Biochemist: The target is an archaeal Roadblock/LAMTOR2 domain-containing protein: MWVTIAQQKLRSLMEDVMIGCGRWIEAIIIVSKDGSPMAYSANIDLEPDYVAAATSSIAGVTSSVLELLDSRGFDGIDIRLKEDRYLLLRSYESHYVVALTKPTPQLRFVNLALDACLSSGNEDV

The starting minibinder is: GVADVSIKVAALSSELLEVEFFDEDGEEVAALNESFENLDPTPEQLEEARKDFQGAVPAFLTLVKLFNPNN

Backbone model:
């Protein structure tokens, strides 16, 4: 499989997130803004194409609604699901980083680890 | 189905939008929170937002099914 420098960067980002908060994470998926999965790591059997399409659709509708409400775009979306699972969507450059948590995660810690990894945009120096 | 999901959209404050999805029994199946900067959205804007989120119900149902596939 051919891997670009950009895909290597995305894979390294996923690894950093999993080091920081992986004990609460069931899956992490990186999605292009057009809805294609670019990379993923999952402890459960996921359909990455369906997750990517669903999150891209939700992100697109959310952006459109914020524009309708005369608001700026989003930095991130938190979706609470059953069993206190969360789907945490964050913008990162031209992609979305999507983290699916286990039930009842330590959400403050997960968010802190995500923010640290994503805000280190000049990590490459 | 998609027609069985009801949606509530509310500006909880001038900086927080909440969208809640309910099944036909009135049980919340998902909730989305998002920061925004509209101090006083009109009822027409909120209704249009609700209609727009109706288009995302299939995506939300996909996520719900993925995390509760057979229970």
């Amino acid at each position: 499989m051919w891997v670009t420098i950009a895909q290597q960067k995305l894979r390294s980002l996923m690894e950093d997130v999993m080091i920081g908060c992986g004990r609460w994470i069931e899956a992490i998926i990186i999605v292009s803004k057009d809805g294609s999965p670019m990379a993923y790591s999952a402890n459960i059997d996921l359909e990455p194409d369906y997750v990517a399409a669903a999150t891209s659709s939700i992100a697109g509708v959310t952006s459109s609604v914020l524009e309708l409400l005369d608001s700026r775009g989003f930095d991130g979306i938190d979706i609470r699901l059953k069993e206190d699972r969360y789907l945490l969507l964050r913008s990162y450059e031209s992609h979305y980083v999507v983290a699916l948590t286990k039930p009842t995660p330590q959400l403050r810690f997960v968010n802190l680890a995500l923010d640290a990894c994503l805000s280190s945009g000049n990590e490459d120096v | 189905g998609v027609a069985d999901v009801s949606i509530k959209v509310a500006a909880l404050s001038s900086e927080l939008l909440e969208v809640e999805f309910f099944d036909e029994d009135g049980e919340e199946v998902a909730a989305l929170n998002e920061s925004f900067e509209n101090l006083d959205p009109t009822p027409e804007q909120l209704e249009e937002a609700r209609k727009d989120f109706q288009g995302a119900v299939p995506a939300f149902l996909t996520l719900v099914k993925l995390f509760n596939p057979n229970n």

Structural biologist: Every structure and binding effect here is computed rather than measured.

Biochemist: What does p.Glu37His do in a loop of the binder?

Structural biologist: Predicted binding is essentially unchanged, so the starting design remains the incumbent, our best so far. His37 keeps the backbone hydrogen bond to target Ser71, but trades packing and a salt bridge with target Arg72 for a hydrogen bond to target Asp75. The gains and losses may cancel.

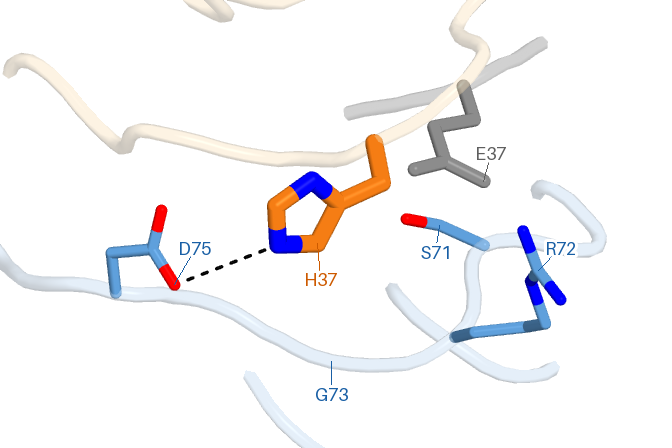
The p.Glu37His swap, with the old side chain gray, the new one orange, and target Ser71, Arg72 and Asp75 blue. Here and below, any dashes link polar atoms that lie close in one sampled model; the description keeps to bonds found in a majority of the models.

Biochemist: And p.Gln45Leu, in the binder's helix?

Structural biologist: It is expected to hurt badly. Gln45 hydrogen-bonds to the backbone of target Leu68 and rests against target Leu69. With leucine, no reliable model of the complex emerges. Its side chain cannot form that hydrogen bond, which may be the reason.

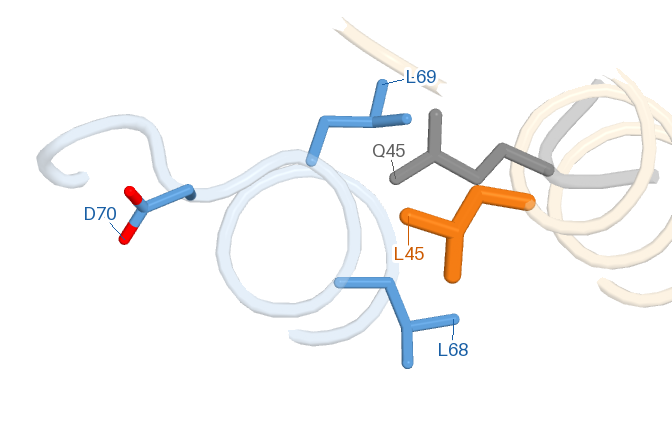
The p.Gln45Leu swap beside target Leu68, Leu69 and Asp70.

Biochemist: What about p.Leu32Tyr, on the binder's third strand?

Structural biologist: That design scores far below the incumbent. Leu32 nestles against target Ile77 and Ile79, whereas the variant cannot be placed with confidence. Tyrosine is probably too bulky, or its hydroxyl too polar, for this hydrophobic spot.

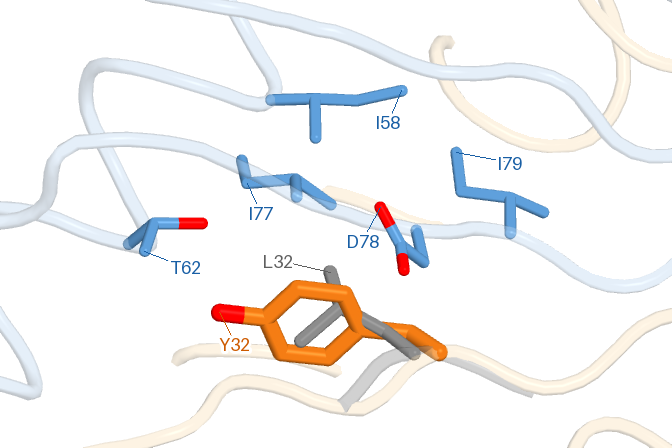
The p.Leu32Tyr swap near target Ile58, Ile77 and Ile79.

Biochemist: How does p.Ala49Met fare in the helix?

Structural biologist: It is predicted to be strongly deleterious. Binder Ala49 sits against target Val65, and with methionine the binding arrangement becomes uncertain. The helices may approach too closely here for a long side chain.

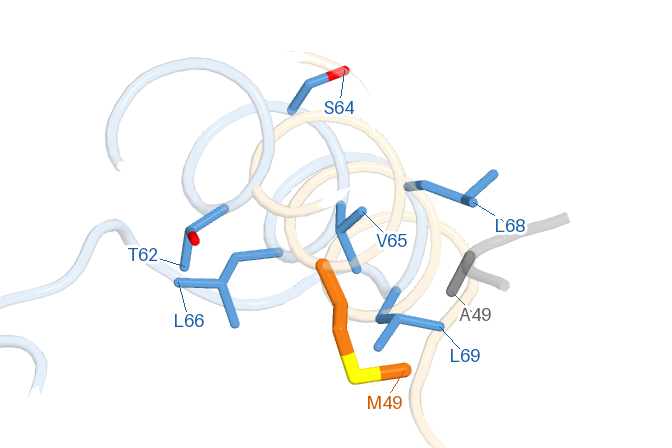
The p.Ala49Met variant laid onto the earlier design's pose, near target Val65, Leu68 and Leu69.

Biochemist: And p.Phe67Tyr, at the end of that helix?

Structural biologist: Predicted binding is reduced. Binder Phe67 touches target Leu87 and Leu100; tyrosine keeps Leu100 but exchanges Leu87 for Leu81. Binder Leu17 also loses target Leu69. A hydroxyl among leucines plausibly gives up water without finding a new partner.

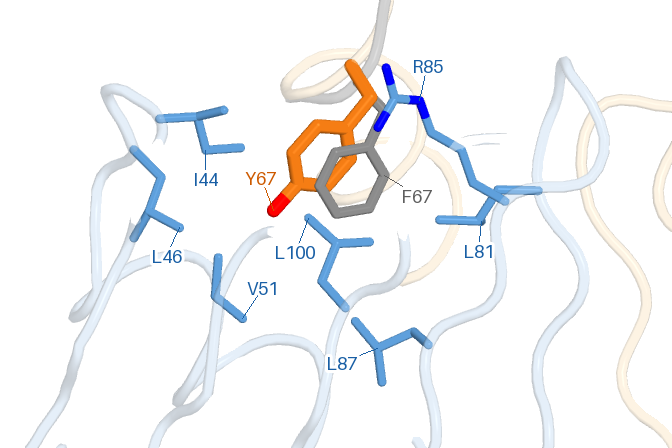
The p.Phe67Tyr swap among target Leu81, Leu87 and Leu100.

Biochemist: What happens with p.Phe60Trp, also in the helix?

Structural biologist: It is predicted to diminish binding sharply. Binder Phe60 lies against target Ile58 and Ile79. The tryptophan design yields no trustworthy pose, suggesting that the larger ring does not fit.

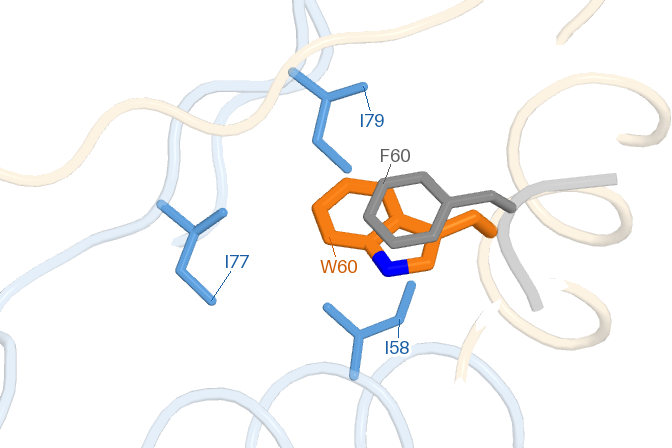
The p.Phe60Trp swap beside target Ile58, Ile77 and Ile79.

Biochemist: And next door, p.Ala59Val?

Structural biologist: This scores far below the incumbent, which is still the starting design. Binder Ala59 meets target Ala54 and Ile58, while the valine design has no dependable placement. A branched side chain may crowd this contact, and valine also suits helices less well.

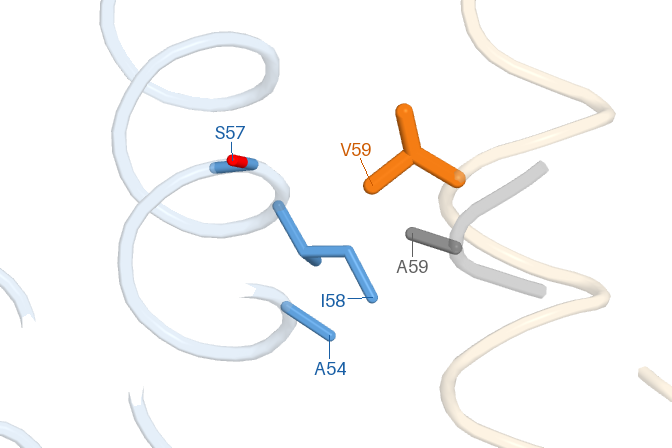
The p.Ala59Val swap facing target Ala54, Ser57 and Ile58.

Biochemist: What does p.Glu34Ile do on the third strand?

Structural biologist: It is expected to help, and this design becomes the incumbent. Binder Glu34 lies against target Leu66 and Phe74; isoleucine instead meets target Thr62 and Ile77. Binder Ser35 gains backbone hydrogen bonds with target Asp75 and Gly76, and binder Leu32 reaches target Ile58, though some packing elsewhere is lost. Isoleucine favors strands and removes a charge from hydrophobic surroundings, which probably extends the pairing between binder and target strands.

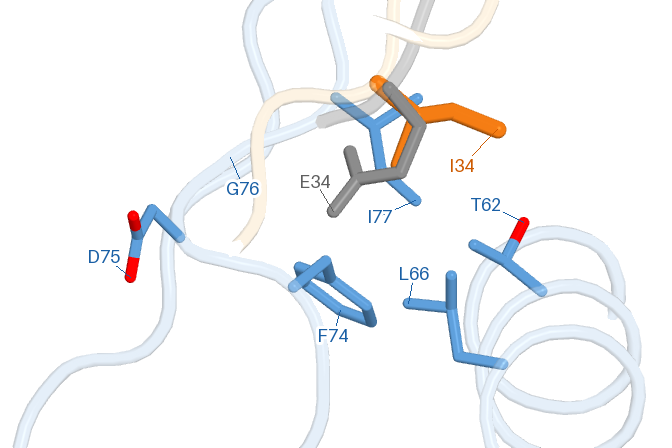
The p.Glu34Ile swap among target Thr62, Leu66, Phe74 and Ile77.

Biochemist: How about p.Asn68Gly, in the loop after the helix?

Structural biologist: It is predicted to be neutral and is not kept. Binder Asn68 only grazes target Lys82, and glycine makes no consistent contact, so there seems little to lose.

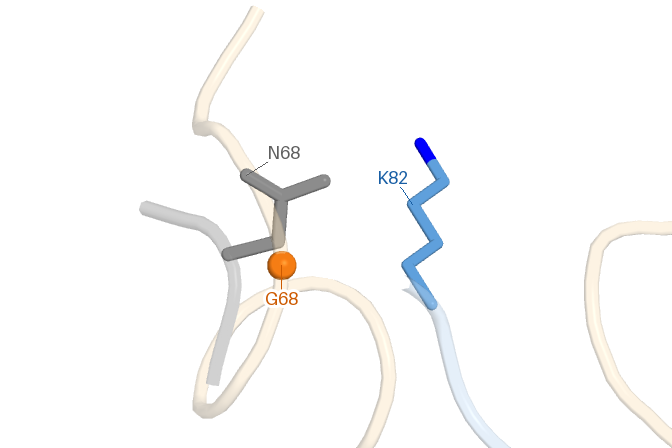
The p.Asn68Gly swap near target Lys82.

Biochemist: And p.Leu66Ile, late in the binder's helix?

Structural biologist: Predicted binding is about the same, so the incumbent stays. The leucine touches target Glu47 and Tyr50, while isoleucine touches target Tyr50 and Val51. One patch of packing apparently replaces another.

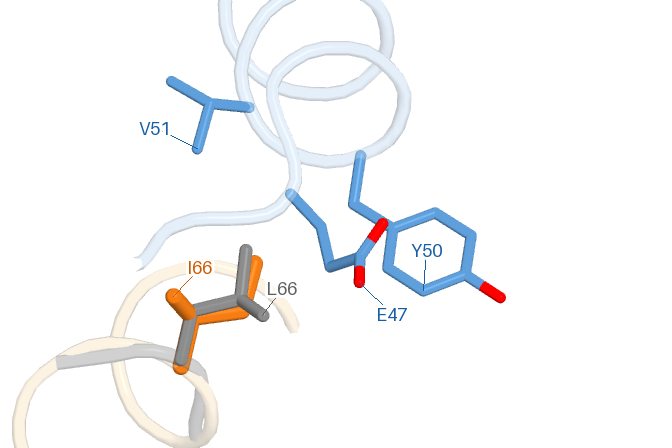
The p.Leu66Ile swap beside target Glu47, Tyr50 and Val51.

Biochemist: What of p.Leu63Phe, one turn earlier?

Structural biologist: It scores level with the incumbent and is set aside. Phenylalanine retains leucine's contacts with target Ala54, Ile79 and Leu87, adding Thr55, Ile58 and Val98. However, binder Leu32 loses target Ile58 and Ile77, so the ring may gain its packing at a neighbor's expense.

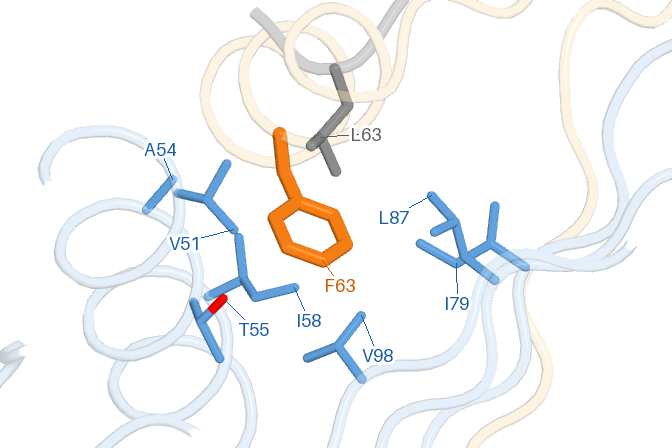
The p.Leu63Phe swap among target Ala54, Thr55, Ile58, Ile79, Leu87 and Val98.

Biochemist: Back at binder position 66, what does p.Leu66His do?

Structural biologist: It is expected to make little difference, and leucine stays. Histidine leaves target Tyr50, touches target Leu46 and Glu47, and hydrogen-bonds to the latter's backbone. Taken with the isoleucine design, this suggests a tolerant position.

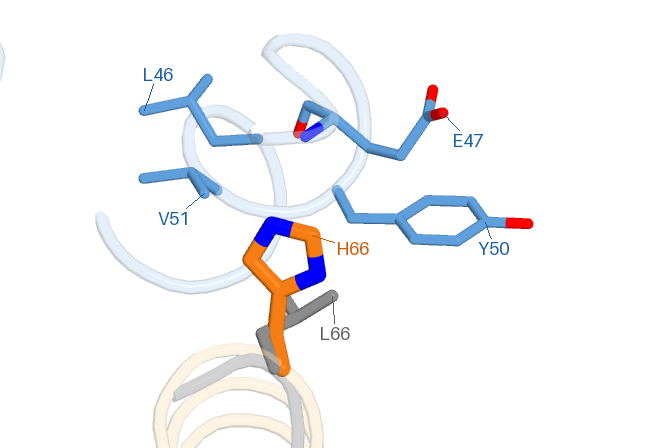
The p.Leu66His swap near target Leu46, Glu47 and Tyr50.

Biochemist: And p.Ala49Leu, in the helix?

Structural biologist: Predicted binding is greatly reduced. In the incumbent, Ala49 only brushes target Val65. Leucine packs against it, but binder Leu32, Leu63 and Phe67 lose target Ile58, Ile79 and Leu81, respectively, even as other contacts form. Since methionine also fares badly, bulk here probably disturbs how the whole helix sits.

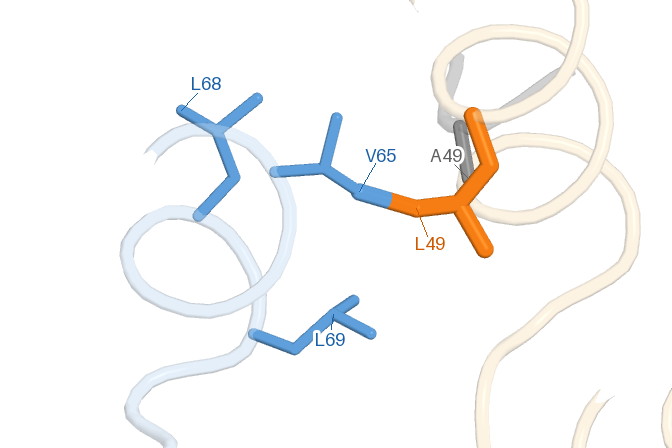
The p.Ala49Leu swap facing target Val65, Leu68 and Leu69.

Biochemist: How does p.Val29Asp do on the third strand?

Structural biologist: It is predicted to be deleterious. Binder Val29 hardly reaches target Lys82, while aspartate forms a salt bridge with it. Yet among other shifts, binder Phe53 loses target Val61 and binder Ala59 loses target Ala54. Aspartate is a poor strand former, which may outweigh the charge pair.

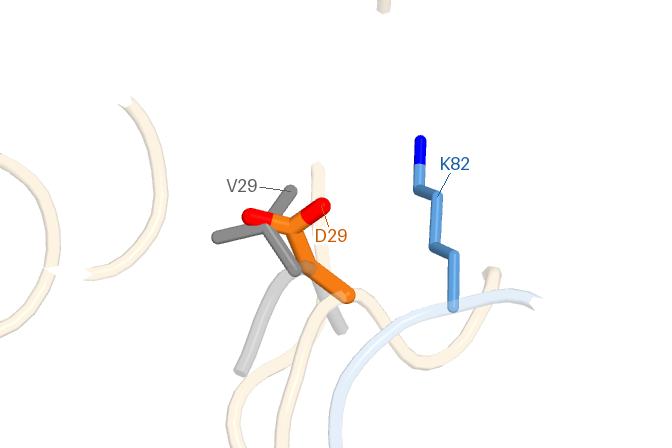
The p.Val29Asp swap beside target Lys82.

Biochemist: What about p.Phe36Ala, in the loop after that strand?

Structural biologist: It is predicted to boost binding greatly, and joins p.Glu34Ile in the new incumbent. Both side chains touch target Leu66. Binder Leu17 regains target Leu69 as binder Leu39 loses it, and binder Ser35 gives up a hydrogen bond to target Gly76. These contacts do not explain so large a gain; perhaps removing the ring relieves strain in the loop.

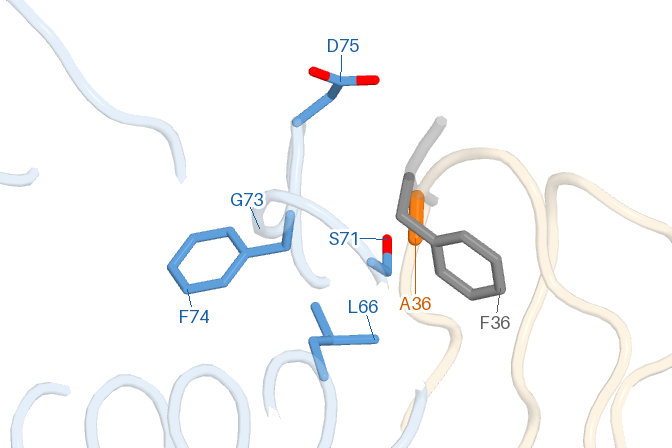
The p.Phe36Ala swap near target Leu66, Ser71 and Phe74.

Biochemist: And p.Asp52Met, in the helix?

Structural biologist: Predicted binding is effectively unchanged, so the swap is dropped. Binder Asp52 skims target Val61, Val65 and Leu68, while methionine settles against target Ser64 and Val65. The extra packing may only repay the cost of ordering a flexible side chain.

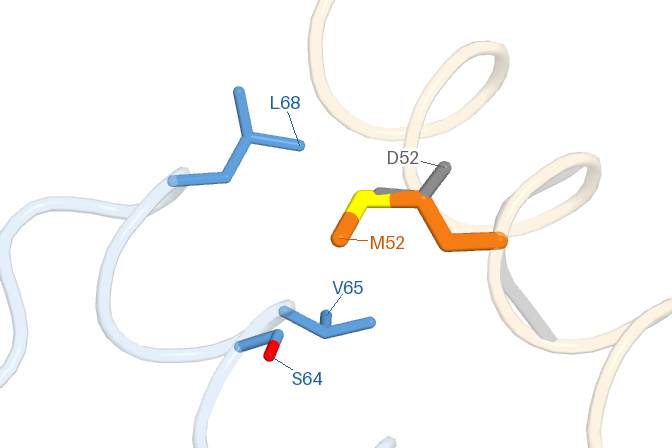
The p.Asp52Met swap beside target Ser64, Val65 and Leu68.

Biochemist: What does p.Val29Leu do on the third strand?

Structural biologist: It is predicted to be neutral, and valine stays. Valine makes only glancing contact with target Leu81 and Lys82, and leucine with Lys82 alone. Neither seems to contribute much to the interface.

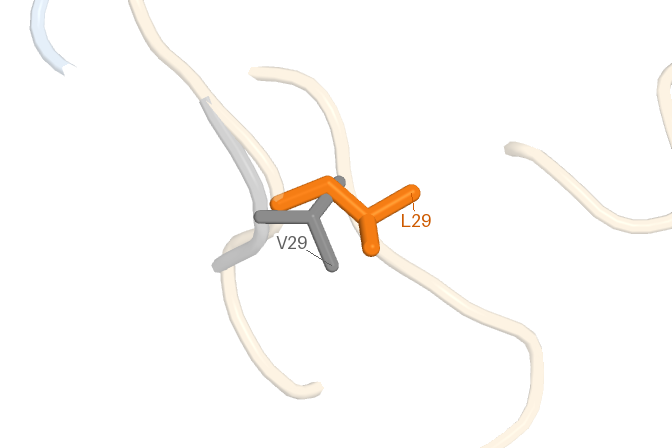
The p.Val29Leu swap, with no target residue close enough to be drawn.

Biochemist: And p.Ile34Met, further along that strand?

Structural biologist: That design scores below the incumbent. Methionine keeps target Thr62 but exchanges target Ile77 for Leu66, and binder Ser35 loses its backbone pairing with target Asp75 and Gly76. This resembles the glutamate arrangement, suggesting that isoleucine's branched shape matters beyond its hydrophobicity.

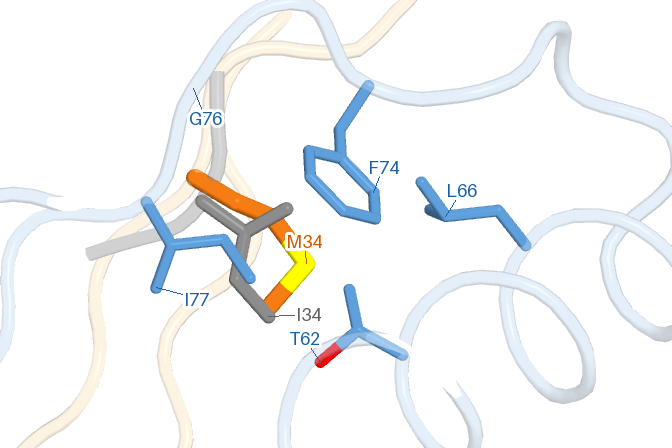
The p.Ile34Met swap among target Thr62, Leu66, Gly76 and Ile77.

Biochemist: How does p.Phe60Val fare in the helix?

Structural biologist: Predicted binding is improved, making this the incumbent. Valine keeps the contact with target Ile58 and gives up Ile79, while binder Thr62 gains target Ala54 and binder Pro69 gains target Lys82. With tryptophan far below phenylalanine and valine above it, a smaller side chain probably lets the helix seat better.

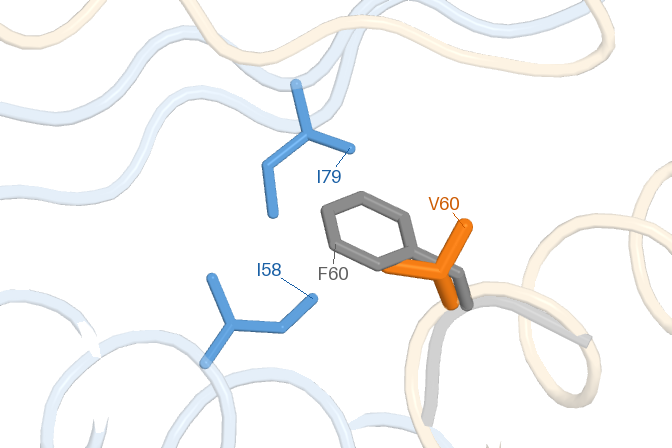
The p.Phe60Val swap beside target Ile58 and Ile79.

Biochemist: Which design ranks highest overall?

Structural biologist: The one carrying p.Glu34Ile, p.Phe36Ala and p.Phe60Val, which scores far above the start and has a confidently predicted interface: GVADVSIKVAALSSELLEVEFFDEDGEEVAALNISAENLDPTPEQLEEARKDFQGAVPAVLTLVKLFNPNN

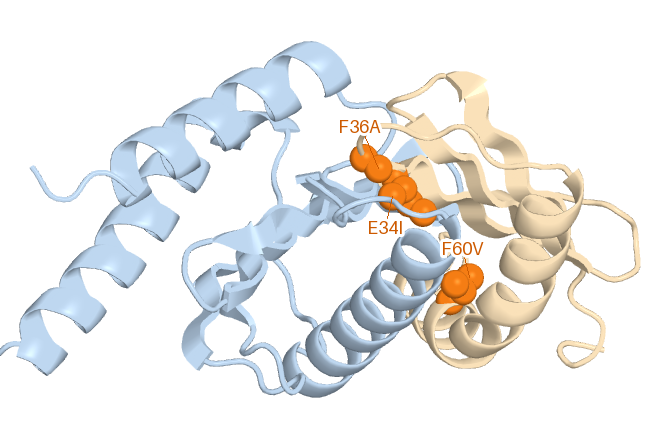
The whole final complex, with the target pale blue, the binder pale orange and the side chains that differ from the start as orange spheres.

Biochemist: So what does this target want from a binder?

Structural biologist: The predictions favor a strand that pairs with the target's own, beside a helix covering its hydrophobic face. Binder Ala31, Asn33 and Ser35 make backbone hydrogen bonds along target Asp75 to Arg80. Between them, leucine at 32 and branched isoleucine at 34 pack around target Ile77, and the following loop does better with alanine than phenylalanine at 36.

On the binder's helix, the models favor Gln45 for its hydrogen bond, alanines at 49 and 59, and compact valine at 60. Binder Phe53 covers target Val61 and Val65, while binder Leu63 and Phe67 supply hydrophobic packing around target Leu87. Binder positions 37, 52, 63, 66 and 68 tolerate the swaps tried.

The predictions argue against added bulk at binder positions 32, 49, 59 and 60, leucine at 45, methionine at 34, a hydroxyl at 67 and aspartate at 29. Overall, they favor side chains that let strand and helix sit against the target together over those that merely add a local contact.